Designing a minibinder against an actinomycete DNA ligase

The target is an NAD-dependent DNA ligase from Actinomycetes, an enzyme that seals nicks in DNA, though the sequence used may cover only one domain.

Target: MTEPGGSHSKADAVTEAGEGGGALPLAGMSVVVTGAMSGPLEALTRNEMNELIERAGGKSSSSVSARTSLLVAGEKAGSKRAKAEALGVRIITSEEFATLVGDVR

The starting binder has 91 residues and three helices: SNNEEGLSAAEKARKRLIAKKIIRIIKRISRLLKKLKSKSKEGKKLRKQLEKLRYDLKETKQEGSEEDYRDVREYTRNTFKEVKKFIKKNQ

Co-folded model of the target and the binder:
């Protein structure tokens, strides 16, 4: 076991921020959602998606940019997908996003 | 060149029409939420959503595609539905 890490966080709550497994799935990420959601998140409104993103530690945005970490591309994700590809932004489906944020719901 | 400016002009006009629609709905949401002056968590949440819509539109007007405009319009319409439901519940 390369990390004796499970016990050390008890000593330093501040140190735990990096270790305590408390890292949220989208921590430090800027996320854009586009298209129609499907699968487990099909029922979520955009506002609910924004809240989910923020609860998961991310920041939601309406436009893809060089600072975008993740594009969640649902159905009919037209030109935003192409822009994300050109900028090297990671693209996932709504179902993959649901898996990524799993427990935060 | 001329083709790109011609297409850009038509696209710019369509974007402008979509933006006007978004602005009209945002103004209606704003008036409704201000009239209620709700202190509830839901009322505060909806006011935060309104601020987010304004920010999204501003960001979209800077570099957004027509698709981005249509997305923000959809988000605005959905927020309006939430606001109408909230108002009906509080009447």
């Amino acid at each position: 076991m390369t990390e004796p890490g499970g016990s050390h966080s008890k000593a330093d709550a501040v140190t735990e921020a990096g270790e305590g497994g408390g890292a949220l799935p989208l921590a430090g990420m800027s996320v854009v959602v586009t298209g129609a959601m499907s699968g487990p998140l099909e029922a979520l409104t955009r506002n609910e998606m924004n809240e989910l993103i923020e609860r998961a530690g991310g920041k939601s945005s309406s436009s893809v940019s060089a600072r975008t970490s993740l594009l969640v591309a649902g159905e009919k994700a037209g030109s935003k997908r192409a822009k994300a590809e050109a900028l090297g932004v990671r693209i996932i489906t709504s179902e993959e996003f649901a898996t990524l944020v799993g427990d935060v719901r | 060149s001329n083709n790109e400016e011609g297409l850009s002009a038509a696209e710019k006009a369509r974007k402008r029409l979509i933006a006007k629609k978004i602005i009209r709905i945002i103004k209606r949401i704003s008036r409704l939420l201000k009239k209620l002056k709700s202190k509830s968590k839901e009322g505060k949440k909806l006011r935060k959503q309104l601020e987010k819509l304004r920010y999204d539109l501003k960001e979209t007007k800077q570099e957004g595609s027509e698709e981005d405009y249509r997305d923000v319009r959809e988000y605005t319409r959905n927020t309006f539905k939430e606001v109408k439901k909230f108002i009906k519940k509080n009447q």

The target site spans a helical stretch from Arg46 to Glu54, loops around Gly35 and Ser60 to Ser63, and a lysine-rich segment from Lys76 to Lys83. All structures and binding effects here are computed estimates that experiments would have to confirm.

Every change is made to the binder and judged against the incumbent, the best design so far. That is initially the starting design, which has no reliably modelled position on the target.

1. Is p.Asp56Val/p.Glu82Asp a favourable pair of changes? The old residues, in binder helices 2 and 3, have no known partners. Result: No, it is predicted to be unfavourable. This design also finds no dependable placement, so contacts cannot explain the decline.

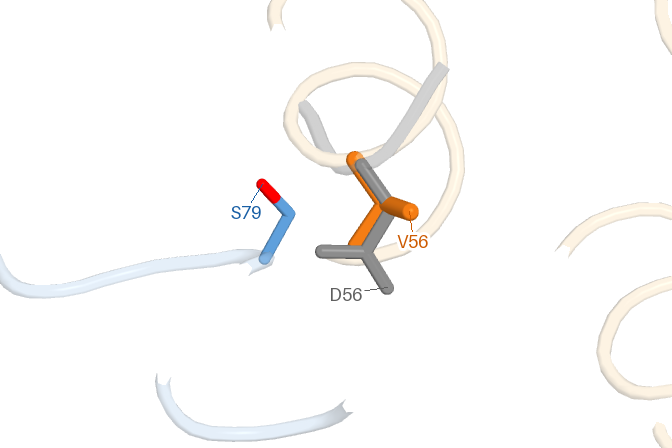
The p.Asp56Val change near target Ser79, with the old binder laid onto the new pose, the old side chain gray, the new one orange and target residues blue. Only one of the repeated predictions is pictured each time, with dashes for its possible hydrogen bonds; the discussion ignores those that don't recur across predictions.

2. Does p.Asp71Gln improve binding, or is it a liability? Binder Asp71 lies in helix 3, its contacts still undefined. Result: It is a predicted liability. The negative charge may matter, but the binder's position remains too uncertain to say why.

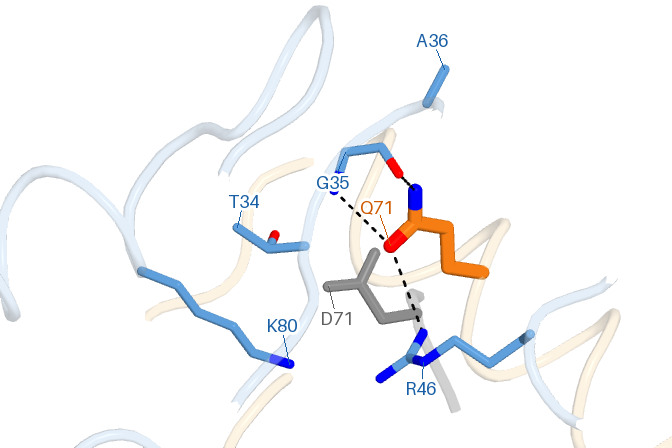
The p.Asp71Gln change with target Gly35, Arg46 and Lys80.

3. What happens to binding with p.Glu63Asp/p.Asp68Ile? These acids, in binder helices 2 and 3, have no established contacts. Result: Predicted binding deteriorates. One acid is shortened and the other becomes hydrophobic, but with no trustworthy complex, the cause stays open.

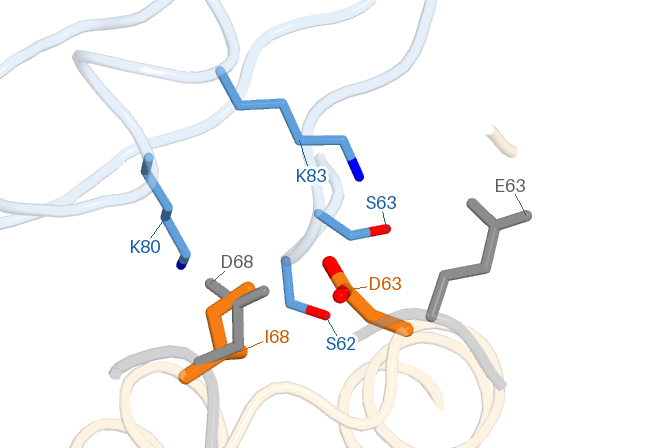
The p.Glu63Asp/p.Asp68Ile changes with target Ser62, Ser63, Lys80 and Lys83.

4. Does p.Tyr55Glu/p.Tyr75Trp lose or gain affinity? Neither tyrosine, in binder helices 2 and 3, has an assignable partner. Result: It gains greatly in predicted affinity and becomes the incumbent. The binder now has a defined placement: Trp75 rests against target Arg46 and hydrogen-bonds to target Asn47, while Glu55 only grazes target Ser62. A broad indole ring suits an arginine neighbour and offers a hydrogen-bond donor, though either change could be responsible.

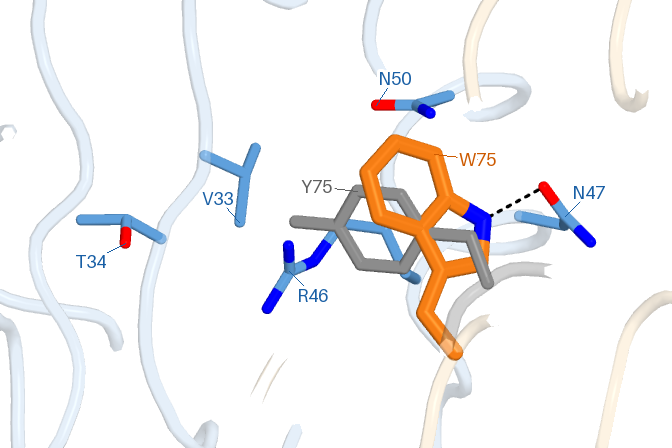
The p.Tyr75Trp change with target Arg46, Asn47 and Asn50.

5. Would p.Gln49Asn help or hurt? In binder helix 2, Gln49 lies against target Asn47 and hydrogen-bonds to it and to target Glu51. Result: It helps in the prediction, and this design becomes the incumbent. Asn49 still leans on target Asn47 but lacks the hydrogen bonds, so the contacts do not explain the gain. Perhaps the shorter amide fits more easily.

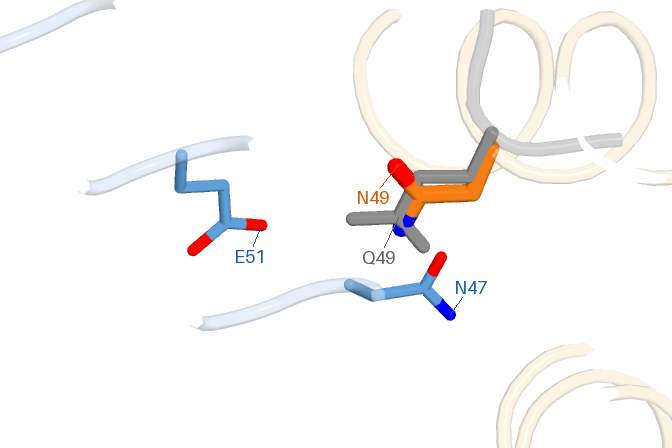
The p.Gln49Asn change with target Asn47 and Glu51.

6. Is p.Lys20Arg/p.Lys58Leu favourable? Neither lysine, in binder helices 1 and 2, keeps contact with the target. Result: It is predicted to be about neutral, and the incumbent stays. The replacements make no lasting contact either, which probably explains the indifference.

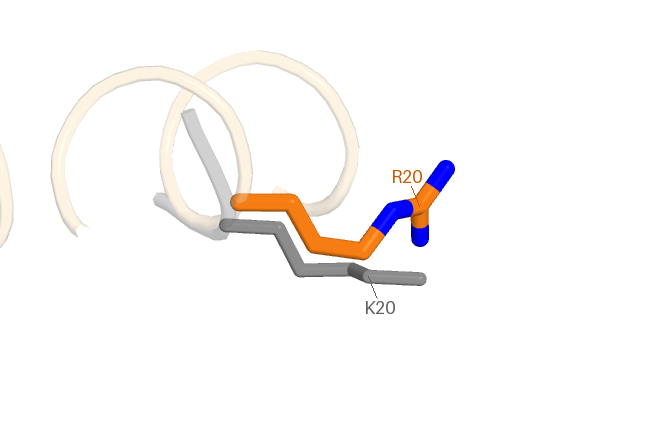
The p.Lys20Arg change, with no target residue close enough to draw.

7. Is p.Lys52Tyr an improvement or a liability? Binder Lys52, in helix 2, hydrogen-bonds to target Ser60, including its backbone. Result: It is a severe predicted liability. The binder loses its defined placement, suggesting that a rigid ring cannot stand in for a flexible chain tipped with a charged hydrogen-bond donor.

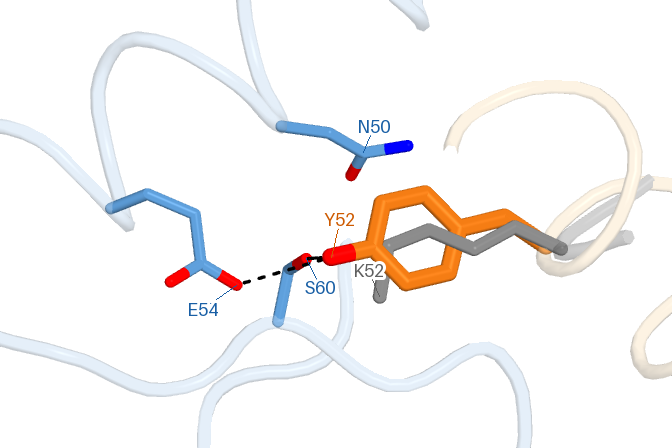
The p.Lys52Tyr change with target Asn50, Glu54 and Ser60.

8. What becomes of binding with p.Asp56Asn/p.Trp75Asn? Binder Asp56 touches target Ser62 and forms a salt bridge with target Lys80; Trp75 engages target Arg46 and Asn47. Result: Predicted binding deteriorates sharply. Asn75 keeps the same partners and Asn56 adds a backbone hydrogen bond with target Ser62, but the binder shifts. Its Asp68 leaves target Gly78 and Ser79 to pair with Lys80. The lost charge, the smaller surface at position 75, or both may be responsible.

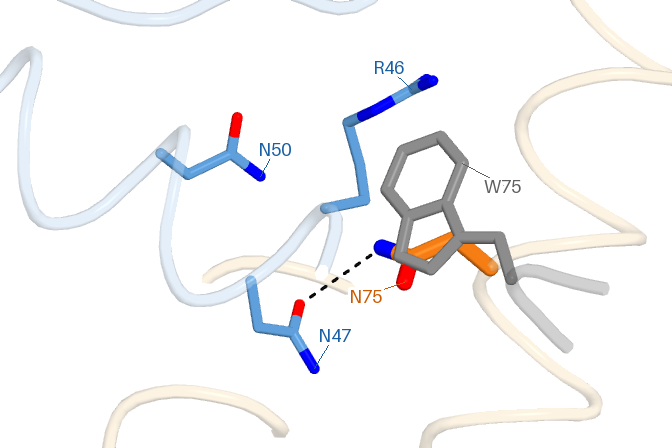
The p.Trp75Asn change with target Arg46, Asn47 and Asn50.

9. Does p.Lys52Met/p.Asp71Gly lose or gain affinity? Binder Lys52 bonds to target Ser60, while Asp71 touches target Gly35, hydrogen-bonds to its backbone and pairs with target Arg46. Result: It loses heavily in predicted affinity, and no reliable placement survives. Methionine has roughly lysine's reach without its amine, while glycine removes the acid and can loosen a helix. Either could account for the loss.

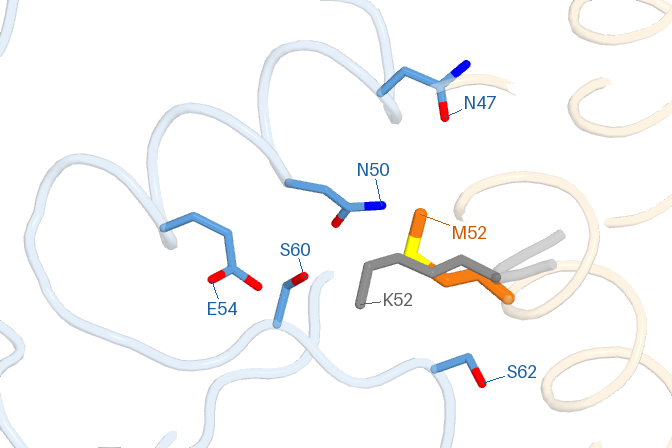
The p.Lys52Met change, laid onto the earlier design's pose, with target Glu54, Ser60 and Ser62.

10. Would p.Lys52Gln/p.Glu55His help or hurt? Binder Lys52 bonds to target Ser60, and Glu55 just brushes target Ser62. Result: It is predicted to hurt badly, leaving the binder's position unresolved. Glutamine can donate hydrogen bonds, so lysine's length or charge may also matter, although the histidine clouds that inference.

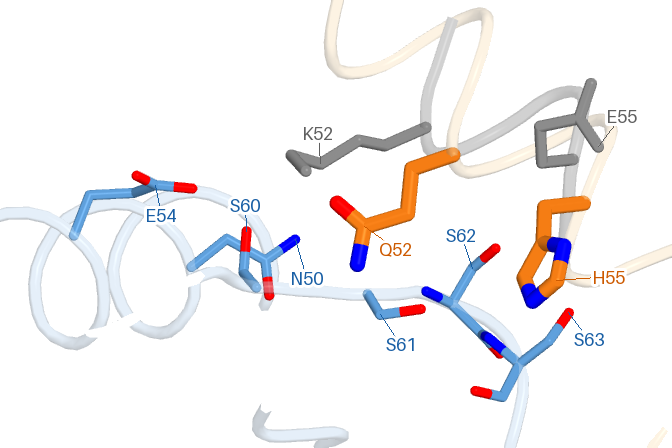
The p.Lys52Gln/p.Glu55His changes, laid onto the earlier design's pose, with target Glu54, Ser60 and Ser62.

11. Is p.Ile23Arg/p.Asn78Asp favourable? Binder Ile23, in helix 1, has no lasting target contact; Asn78, in helix 3, skims target Thr45. Result: Yes, it is predicted to be favourable, and both changes enter the incumbent. Arg23 stays clear of the target, while Asp78 settles against Thr45. Binder Glu82 gains a hydrogen bond to target Asn47, though Asp71 loses its bond to target Gly35. Closer seating of this part of helix 3 plausibly explains the gain.

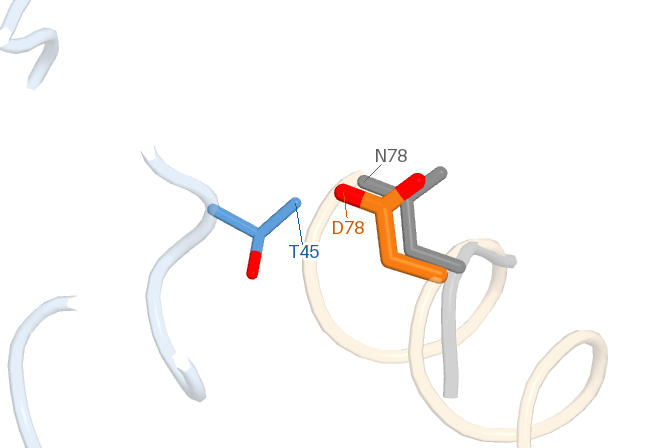
The p.Asn78Asp change with target Thr45.

12. Does p.Ala13Arg improve binding or impair it? Binder Ala13, in helix 1, has no persistent target partner. Result: Neither; predicted binding is about level, and the incumbent stays. Arg13 finds no partner either. A salt bridge from binder Lys48 to target Glu54 disappears at little apparent cost.

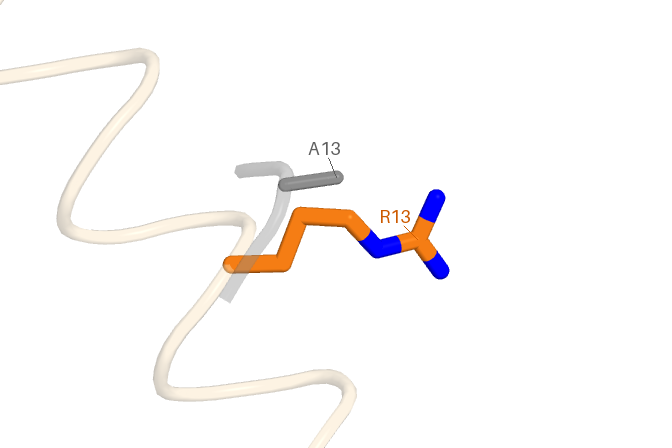
The p.Ala13Arg change, with no target residue close enough to draw.

13. What happens with p.Glu59Asp/p.Trp75Phe? Binder Glu59, in helix 2, hydrogen-bonds to target Ser63 and pairs with target Lys83; Trp75 covers target Arg46 and bonds to Asn47. Result: Predicted binding deteriorates. Asp59 keeps the serine but loses the salt bridge, probably for lack of reach. Phe75 touches both of tryptophan's partners, but its ring has no donor for the hydrogen bond. Either loss could matter.

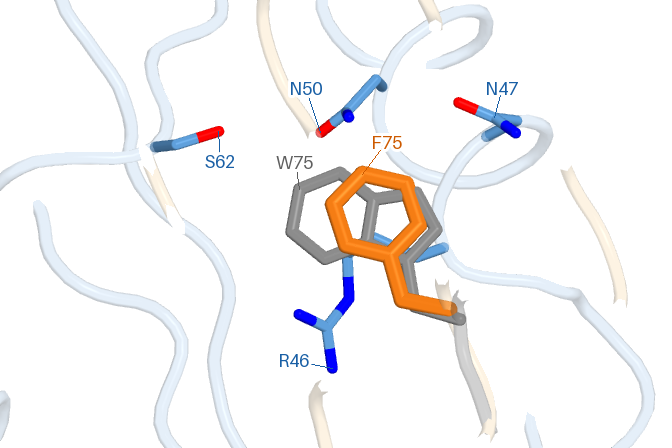
The p.Trp75Phe change with target Arg46, Asn47 and Asn50.

14. Does p.Glu55Gln/p.Glu59Arg lose or gain affinity? Binder Glu55 lightly touches target Ser62 and Ser63, and Glu59 engages target Ser63 and Lys83. Result: It loses much of its predicted affinity. Gln55 drifts out of contact, Arg59 bonds to target Ser61 instead, and binder Glu63 also loses its salt bridge to target Lys83. Replacing acids with an amide and a cation probably suits this lysine-rich region poorly.

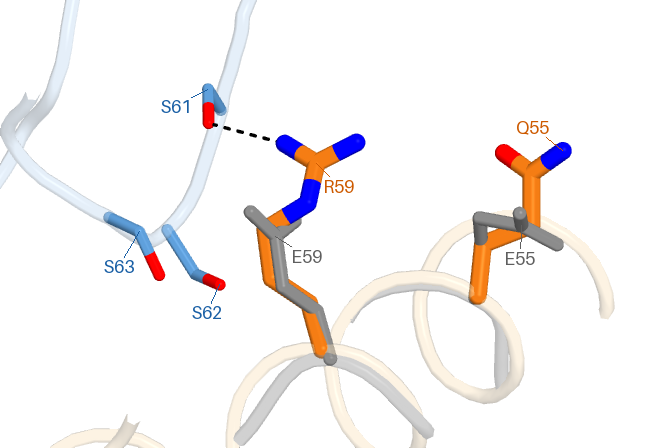
The p.Glu55Gln/p.Glu59Arg changes with target Ser61, Ser62 and Ser63, the old binder laid onto the new pose.

15. Would p.Asp71Tyr/p.Glu82Gln help or hurt? Binder Asp71 pairs with target Arg46, and Glu82 lies against target Asn47 and hydrogen-bonds to it. Result: It hurts greatly in the prediction. Tyr71 rests on target Gly35 with no salt bridge, and Gln82 scarcely reaches target Asn47. The new packing seems a poor trade for these polar links.

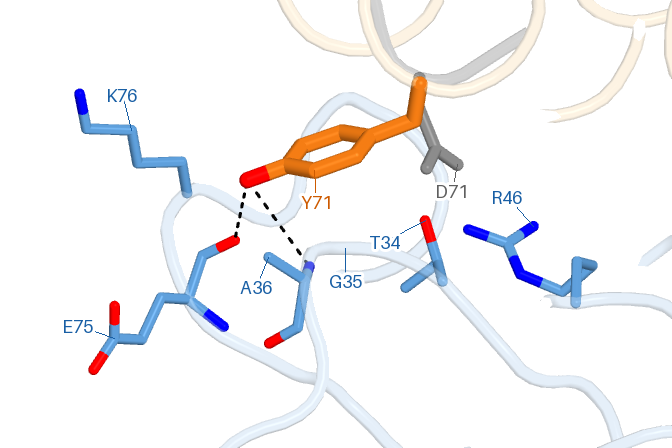
The p.Asp71Tyr change with target Gly35, Arg46 and Lys76.

16. Is p.Lys52Ile/p.Glu82Arg favourable? In the incumbent, binder Lys52 bonds to target Ser60 and also pairs with target Glu54; Glu82 holds target Asn47. Result: No, it is predicted to be strongly unfavourable. Ile52 touches target Ser60 and Ser62 without polar bonds, Arg82 turns to target Glu51, and binder Asp68 releases target Gly78 and Ser79. Arginine's new salt bridge apparently cannot repay those losses.

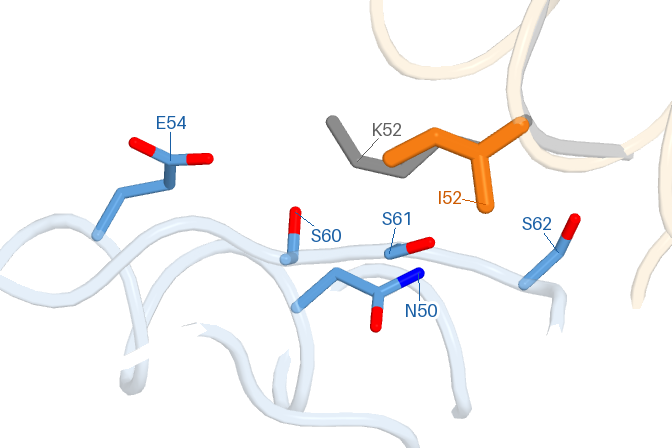
The p.Lys52Ile change with target Glu54, Ser60 and Ser62.

17. Is p.Glu82Lys an improvement or a liability? Binder Glu82 is hydrogen-bonded to target Asn47. Result: It is a predicted liability. Lys82 finds no stable partner, and binder Asp78 slips off target Thr45. This lone change suggests that glutamate, able to accept a hydrogen bond from asparagine's amide, helps seat helix 3.

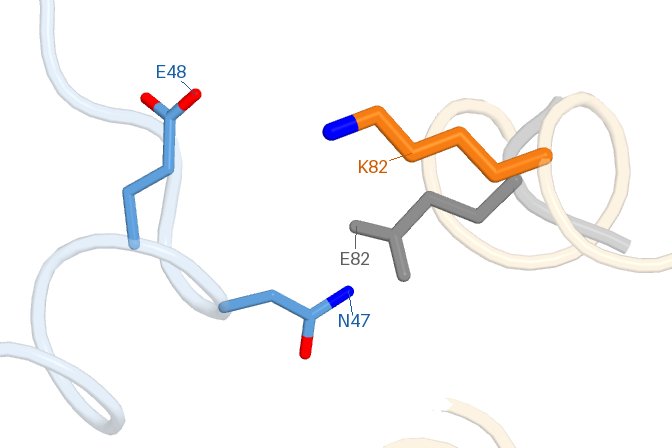
The p.Glu82Lys change with target Asn47 and Glu48.

18. What becomes of binding with p.Asp78Asn? Binder Asp78 sits against target Thr45. Result: Predicted binding deteriorates. Asn78 makes only glancing contact, and binder Glu82 lets go of target Asn47. Because Arg23 remains, this reversal supports crediting aspartate in design 11. With shape nearly unchanged, its charge is the likely asset, perhaps owing to nearby target Arg46.

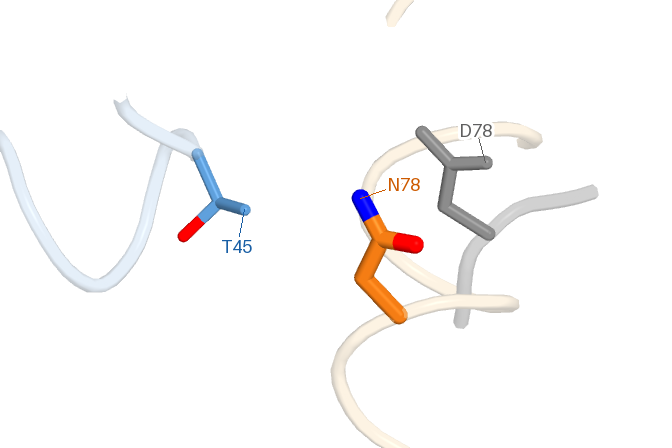
The p.Asp78Asn change with target Thr45.

19. Does p.Asn49Gln/p.Trp75Tyr lose or gain affinity? Binder Asn49 touches target Asn47 and now hydrogen-bonds to Glu51; Trp75 engages target Arg46 and Asn47. Result: It loses predicted affinity. Gln49 keeps those contacts, and Tyr75 stays on target Arg46 but bonds to Asn50 instead. The binder shifts, breaking the salt bridges from its Lys52, Asp56 and Glu59. One or both replaced residues probably help keep these charges aligned.

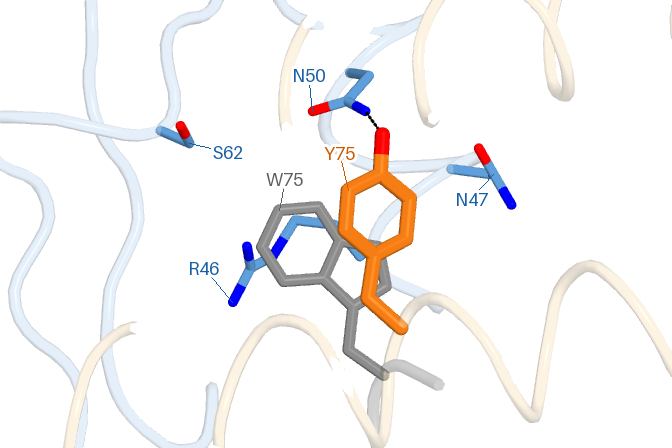
The p.Trp75Tyr change with target Arg46, Asn47 and Asn50.

The best design overall is design 11, carrying p.Ile23Arg/p.Gln49Asn/p.Tyr55Glu/p.Tyr75Trp/p.Asn78Asp. It has a confidently modelled interface and is predicted to bind far better than the starting design.

Final design: SNNEEGLSAAEKARKRLIAKKIRRIIKRISRLLKKLKSKSKEGKKLRKNLEKLREDLKETKQEGSEEDYRDVREWTRDTFKEVKKFIKKNQ

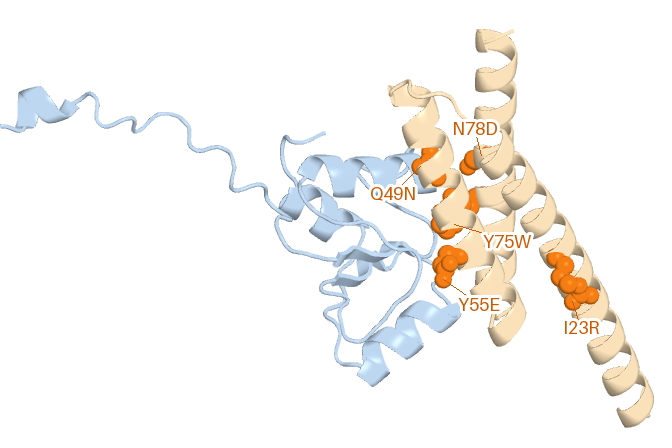
The final complex, with the target pale blue, the binder pale orange and side chains that differ from the start shown as orange spheres.

What does this target want? The predictions favour a largely polar face built from binder helices 2 and 3. On helix 2, they favour a short amide at 49 beside target Asn47 and Glu51, and lysine at 52 for target Ser60 and Glu54. Acids follow: Asp56 for target Lys80, and Glu59 and Glu63 for target Lys83.

On helix 3, they favour Asp68 at target Gly78 and Ser79, Asp71 and Trp75 at target Arg46, Asp78 at target Thr45, and Glu82 joining Trp75 at target Asn47. The evidence is most direct for binder positions 49, 52, 71, 78 and 82, each changed alone; the other preferences rest on paired changes and modelled contacts.

The predictions argue against replacing the binder's Lys52, swapping Trp75 for something smaller, or shortening, neutralising or reversing its interface acids. The changes tried in helix 1 make no lasting target contact and show no predicted benefit of their own.